Side-chain replacements in a minibinder against beta-xylosidase

The target was beta-xylosidase from Enterobacteriaceae: MARRWQHFTFRSETRMQFSPVHFQQSAGLTCYYNSKNWSYCFVDYEEGKGRTIKVIQLDHNVPSWPLHEQPIPVPESAESIWLRVDVDTLVYRYSYSFDGETWHTVPVTFEAWKLSDDYIGGRGFFTGAFVGLHCEDISGDGCHADFDYFTYEPV

The starting binder was: GARVLNAEFVLSDGTIVEVTVIDMKEYGRRIVVVAIVKEKPDGSLEVFVFIYRKRRDGTVTREELEEAFREAEVKNYEKTVEEILEFLRSS

Predicted complex (target, then binder):
Amino acid sequence: MARRWQHFTFRSETRMQFSPVHFQQSAGLTCYYNSKNWSYCFVDYEEGKGRTIKVIQLDHNVPSWPLHEQPIPVPESAESIWLRVDVDTLVYRYSYSFDGETWHTVPVTFEAWKLSDDYIGGRGFFTGAFVGLHCEDISGDGCHADFDYFTYEPV
Amino acid sequence: GARVLNAEFVLSDGTIVEVTVIDMKEYGRRIVVVAIVKEKPDGSLEVFVFIYRKRRDGTVTREELEEAFREAEVKNYEKTVEEILEFLRSS
Repeated sequence: MARRWQHFTFRSETRMQFSPVHFQQSAGLTCYYNSKNWSYCFVDYEEGKGRTIKVIQLDHNVPSWPLHEQPIPVPESAESIWLRVDVDTLVYRYSYSFDGETWHTVPVTFEAWKLSDDYIGGRGFFTGAFVGLHCEDISGDGCHADFDYFTYEPV
Repeated sequence: GARVLNAEFVLSDGTIVEVTVIDMKEYGRRIVVVAIVKEKPDGSLEVFVFIYRKRRDGTVTREELEEAFREAEVKNYEKTVEEILEFLRSS
């Protein structure tokens, strides 16, 4: 499920139940323009650490994963995981919560203007940026994310 | 370092599929992103993004690609699935 970036300032939020047991399983929020320009904030599983929150970005086809060495731990007791993204004209940030009340900012600031037609440039069709949910469960063993809602709110 | 490869595929109904492969060499992992871009009747775009995290020697299977197309409600995807699989084998 995805929603187009239609405003310079907005918030998108989701709440999910997700209990991965393998590193190939992930679920979270994406901000996507095209194959070479996007970010993904997700929960995965890391052996010896349990569930973690990480981010991955592709910027003009240059990848980065700034939280890989120090991923954000998800408490074992967390039954739900809230994720949201706040876009504020020139920057956007992901945040997470384990109770829906106390929110923590992922310590990575993304540049919202890098998901614009002007920055991406080039030939061909300009799609505009999207914000959306993603879940990968490849095993067929029934491990999947249950998303309770996905909201898009202009601010 | 990292190696990044991209490919684009266009279906007969105008649906665009963008595929990106990222090899995270120092972590022994591979990321494959498949984005299915559809034009809705009102002329706006709808994007379905599928992110597959694999071991470095892993790949996206036929079954995974077919499920992505089904979830995106795209028909007549069989030729494109074969083209994507060939790209992944050669990458």

All structures and binding outcomes below were computed, with no experimental measurements behind them.

The first mutant was p.Ile22Ser/p.Tyr27Trp/p.Glu64Phe. Binder Ile22 had touched target Trp38, Leu58 and Pro63, Tyr27 had met target His68 and hydrogen-bonded to target Glu69, and Glu64 had touched target Ile138. The mutant was predicted to bind far less avidly than the parent sequence. It could not be placed reliably; serine may have left a hydrophobic patch uncovered, although no replacement was isolated.

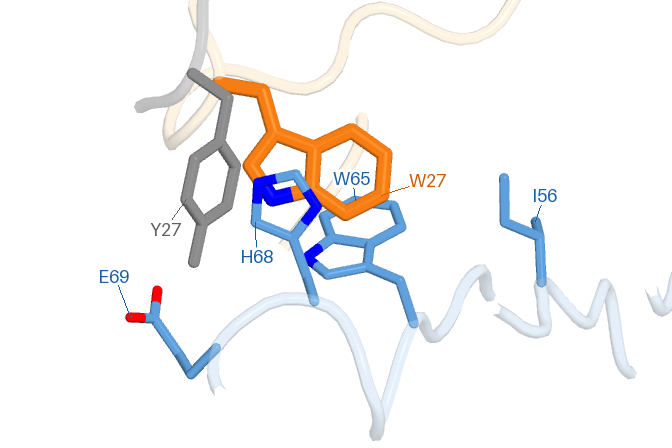
Binder p.Tyr27Trp (old side chain gray, new orange) is overlaid on the parent pose near target Trp65, His68 and Glu69 (blue). Throughout, dashed lines are the polar contacts of just the one model drawn; the text follows the consensus of the predictions, so the two can differ.

In p.Val49Leu/p.Glu64Leu, binder Val49 had rested against target Tyr32 and made a backbone hydrogen bond to target His134, while Glu64 had adjoined target Ile138. After these replacements, the modelled binder held on far more loosely than the parent sequence. No dependable complex emerged. Leucine may have crowded the strand at position 49, though the change at 64 could also have contributed.

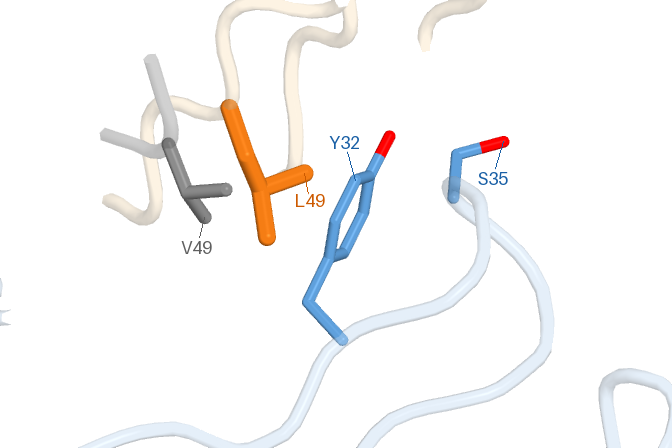
Binder p.Val49Leu is shown with target Tyr32 and Ser35.

Mutant p.Asn6Trp/p.Val49Glu/p.Ile51Tyr altered binder Asn6, which had touched target Lys36 and hydrogen-bonded to target Asn61, and Val49 and Ile51, which had lain against target Tyr32, Tyr40 and His134. The prediction was that binding weakened greatly. The new contacts were unresolved, but a buried charge or a bulky ring could have suited this aromatic surface poorly.

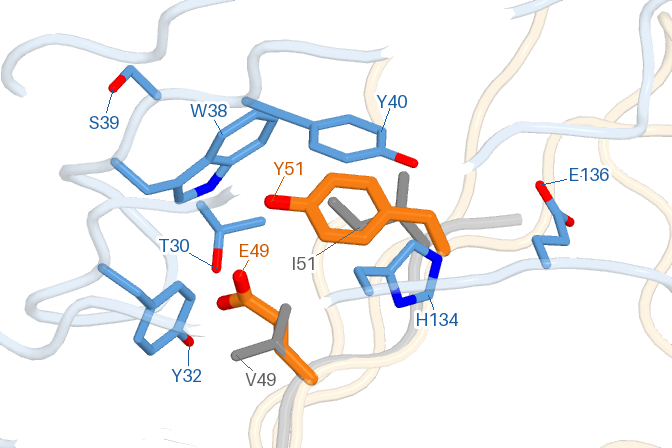
Binder p.Val49Glu/p.Ile51Tyr is overlaid on the parent pose near target Tyr32, Tyr40 and His134.

Replacement p.Ile16Val shortened a residue in the binder's second strand that had no stable target contact. It was computed to be highly unfavorable for binding. No credible placement was found, and the contacts did not explain the loss.

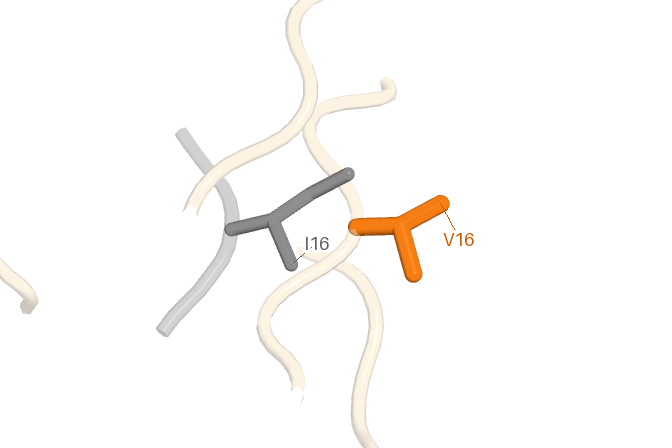
Binder p.Ile16Val is shown with no target residue nearby.

In p.Ile31Thr/p.Arg53Ser, binder Ile31 had touched target Ile56. Binder Arg53 had engaged the target through a salt bridge to Asp44, contact with Phe42 and hydrogen bonds to Phe23 and Glu136. Affinity was expected to decrease sharply. The binding mode was uncertain, and losing arginine's charge and reach was one plausible cause.

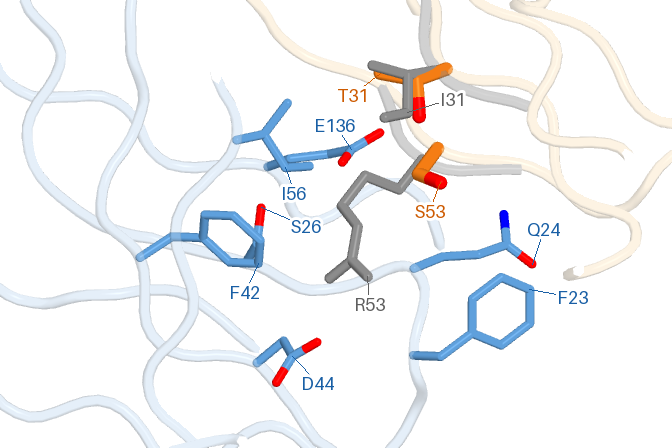
Binder p.Ile31Thr/p.Arg53Ser is overlaid on the parent pose near target Phe23, Asp44 and Ile56.

Before p.Glu26Val/p.Ala35Val/p.Ile51Phe, binder Glu26 had grazed target Trp65, Ala35 had met target Tyr32, and Ile51 had met target Tyr40 and His134. Predicted engagement faded greatly relative to the parent sequence. No reliable arrangement resulted, perhaps because larger side chains at 35 and 51 held the binder's sheet away from the target.

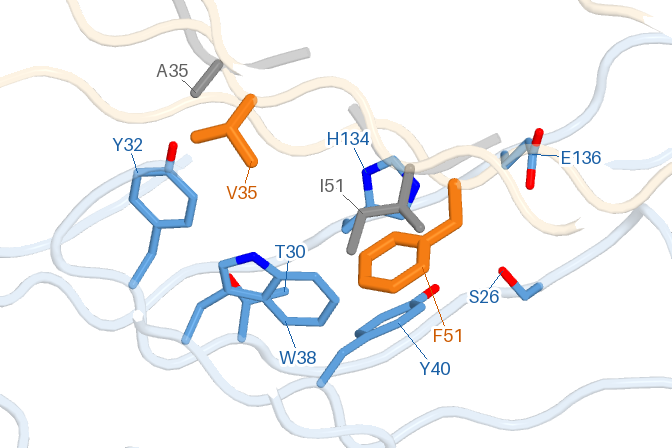
Binder p.Ala35Val/p.Ile51Phe is overlaid on the parent pose near target Tyr32, Tyr40 and His134.

In p.Ala35Gly/p.Val37Phe/p.Arg55Tyr, binder Ala35 had contacted target Tyr32, Val37 had lacked a consistent partner, and Arg55 had leaned on target Phe23. The mutant was predicted to bind more avidly than the parent sequence, which it replaced. Gly35 only brushed target Tyr32, Phe37 reached target Tyr32, Phe125 and Thr127, and Tyr55 lay against target His22 and Phe23, hydrogen-bonding to the histidine. Elsewhere, binder Thr20 gained a hydrogen bond to target Ser35, and binder Arg29 a salt bridge to target Glu46. Tyrosine's ring and hydroxyl plausibly suited the aromatic target loop, but no replacement could be credited alone.

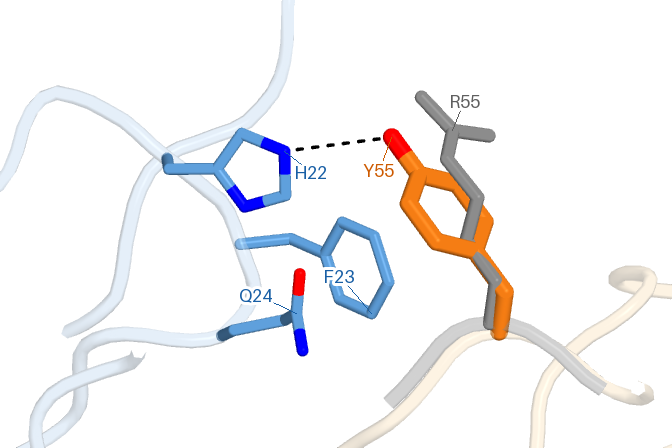
Binder p.Arg55Tyr is shown with target His22, Phe23 and Gln24.

Mutant p.Glu18Met/p.Arg53Pro changed binder Glu18, which had hydrogen-bonded to target Ser35, and Arg53, the partner of target Asp44. Afterwards, the modelled binder held on much more loosely than the parent sequence. Its position was unresolved. Neither new side chain could reproduce those polar contacts, and proline may also have distorted the fourth strand.

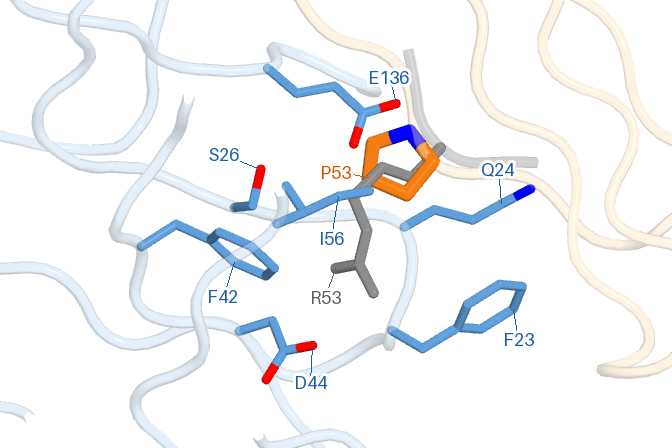
Binder p.Arg53Pro is shown with target Phe23, Phe42 and Asp44.

In p.Leu5Glu/p.Glu64Asn, binder Leu5 had made no lasting target contact, while Glu64, on the helix, had sat near the like charge of target Glu136. The prediction was that binding strengthened, and both replacements were carried forward. Neither new residue consistently touched the target. Neutral asparagine may have relieved repulsion, although its effect was not separated from that of Glu5.

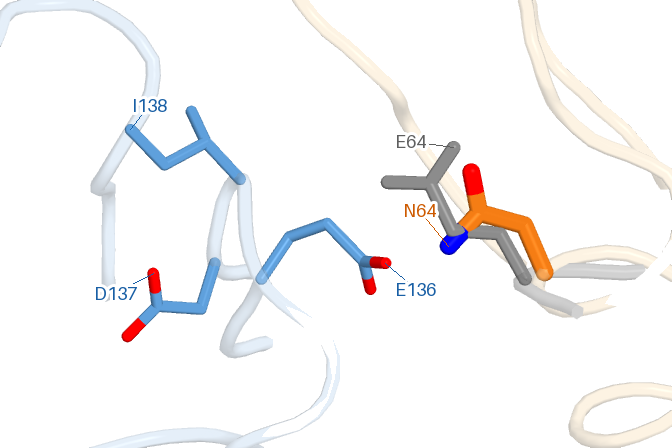
Binder p.Glu64Asn is shown with target Glu136, Asp137 and Ile138.

Before p.Ile16Val/p.Val47Leu, binder Ile16 had come to touch target Phe125, and Val47 had sat against target Tyr32 and Phe130. The pair was computed to be strongly unfavorable for binding and yielded no trustworthy complex. Leucine may have fitted poorly against the rings, but p.Ile16Val alone had sufficed for a large loss in the starting binder.

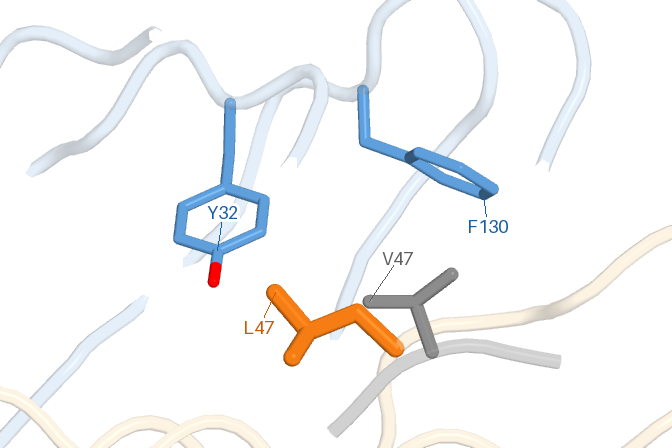
Binder p.Val47Leu is shown with target Tyr32 and Phe130.

In p.Asp23Phe/p.Ile51Thr/p.Lys54His, binder Asp23 had skimmed target Trp65, Lys54 had skimmed target Phe23 and Gln24, and Ile51 had pressed against target Tyr40 and His134. Affinity was expected to fall far below that of the parent sequence. New contacts could not be assigned; the smaller, polar threonine possibly covered the target rings less well.

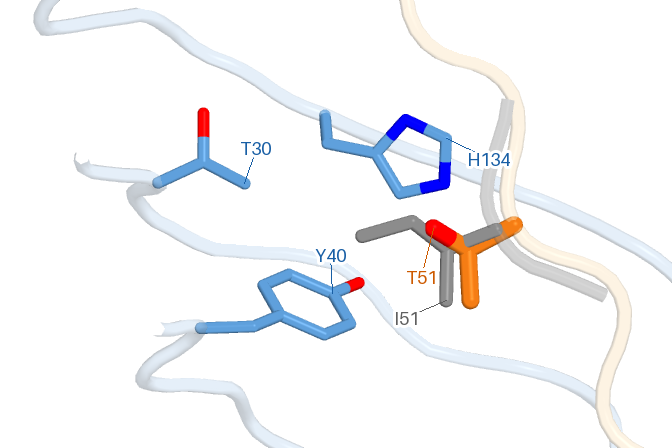
Binder p.Ile51Thr is overlaid on the parent pose near target Thr30, Tyr40 and His134.

Replacement p.Glu67Arg reversed the charge of a binder helix residue that had lightly touched target Gly140. Predicted engagement faded. Arginine made only glancing contact with target Asp137, Gly140, Asp141 and Gly142, while binder Ile22 lost target Trp65 and binder Phe37 lost target Phe125. These hydrophobic losses may have outweighed any relief as binder Arg29 separated from the like-charged target Lys54.

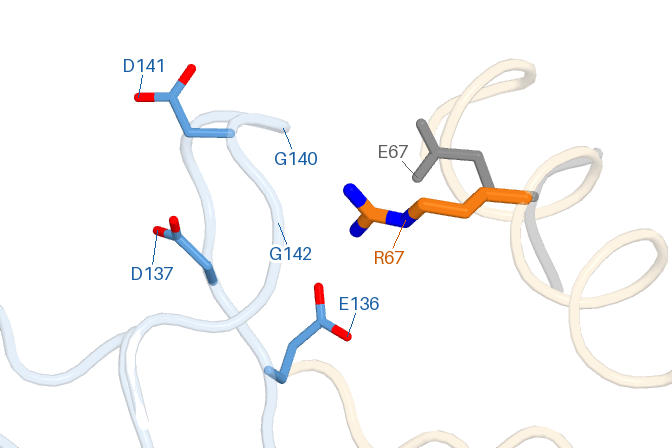
Binder p.Glu67Arg is shown with target Asp137, Gly140 and Asp141.

Mutant p.Ile51Asn/p.Tyr52Arg/p.Arg53Met altered a stretch of the binder's fourth strand that had contacted target Tyr40, His134, Glu136, Phe23, Phe42 and Asp44. It was predicted to bind far less avidly than the parent sequence. No clear binding mode remained, possibly because hydrophobic contact and a salt bridge were removed together.

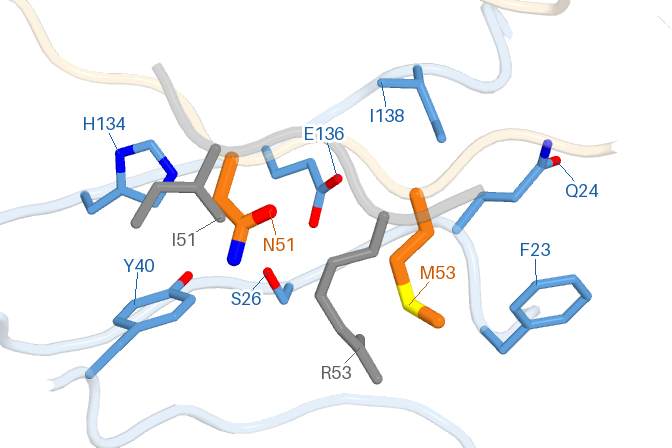
Binder p.Ile51Asn/p.Arg53Met is shown with target Phe23, Tyr40 and His134.

In p.Leu45His/p.Phe50Met/p.Arg53Asn, binder Leu45 had touched target Phe125 and Thr127 and made a backbone hydrogen bond to target Arg4. Binder Phe50 had grazed target His134 and Glu136, and Arg53 had paired with target Asp44. The modelled binder then held on far more loosely, without a well-defined position. This again suggested a need for Arg53, although it was never replaced alone.

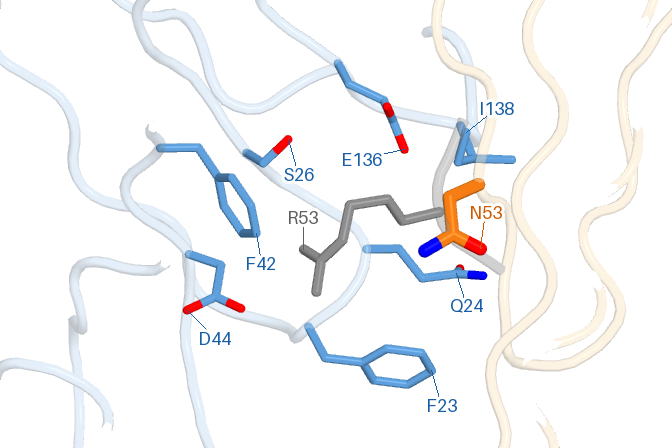
Binder p.Arg53Asn is shown with target Phe23, Phe42 and Asp44.

Before p.Val33Ala/p.Val47Leu, binder Val33 had rested on target Trp38, and Val47 on target Tyr32 and Phe130. The prediction was that binding weakened severely. The complex was not reliably modelled; either replacement could have spoiled a close fit made by compact, strand-favoring valine.

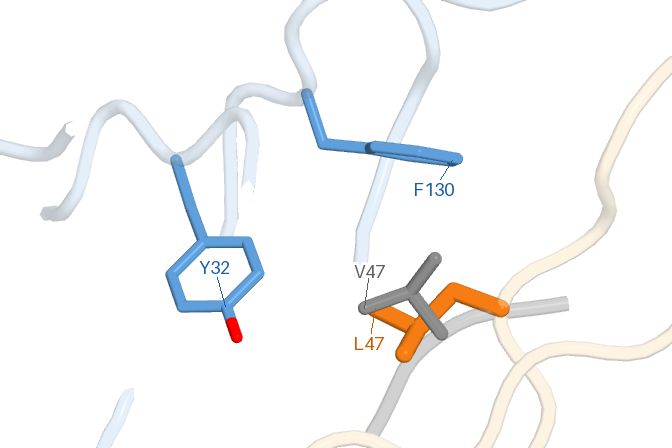
Binder p.Val47Leu is shown beside target Tyr32 and Phe130.

Replacement p.Phe37Val restored the starting residue where binder Phe37 had contacted target Tyr32, Asn34, Phe125 and Thr127. It was computed to be favorable for binding and was retained. Valine had no steady partner, and binder Ile16 and Leu45 lost target Phe125. Binder Glu18, however, exchanged a hydrogen bond to target Ser35 for one to target Tyr32 and regained contact with target Asn34. The bulky ring may therefore have obstructed a better polar arrangement.

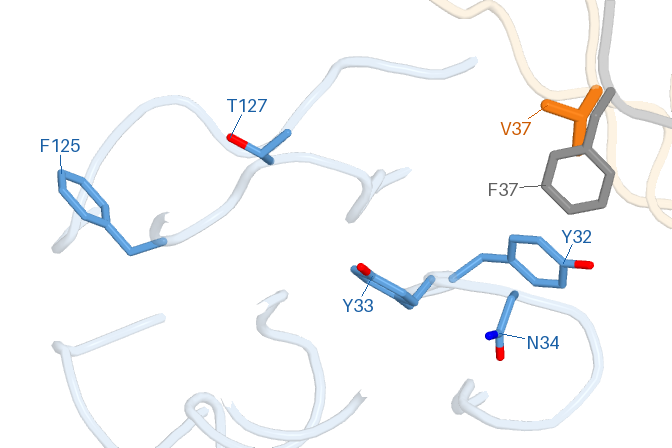
Binder p.Phe37Val is shown with target Tyr32, Asn34, Phe125 and Thr127.

The best design, p.Leu5Glu/p.Ala35Gly/p.Arg55Tyr/p.Glu64Asn, had a confidently modelled interface and was predicted to bind far better than the starting binder: GARVENAEFVLSDGTIVEVTVIDMKEYGRRIVVVGIVKEKPDGSLEVFVFIYRKYRDGTVTRENLEEAFREAEVKNYEKTVEEILEFLRSS

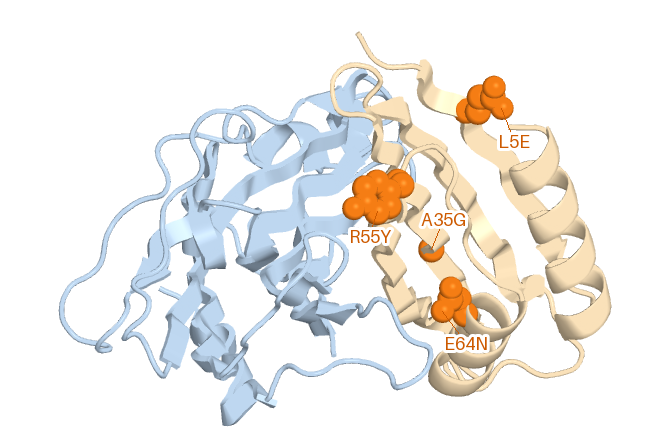
The final complex is shown with the target pale blue, the binder pale orange and side chains differing from the start as orange spheres.

Overall, the predictions favored a binder sheet with aliphatic side chains at Ile22, Ile31, Val33, Val47, Val49 and Ile51, covering a largely aromatic target surface that included Tyr32, Trp38, Tyr40, Ile56, Phe130 and His134. Around this core they favored hydrogen bonding from binder Asn6, Glu18 and Tyr27, and a long, positive Arg53 facing target Asp44. The retained replacements placed tyrosine at 55 against target His22 and Phe23, glycine at 35, a neutral polar residue at 64 and glutamate at 5, though none was tested alone. The predictions argued against enlarging the core residues or making them polar, removing Arg53, introducing phenylalanine at 37 or arginine at 67, and shortening Ile16 despite its lack of a steady target contact.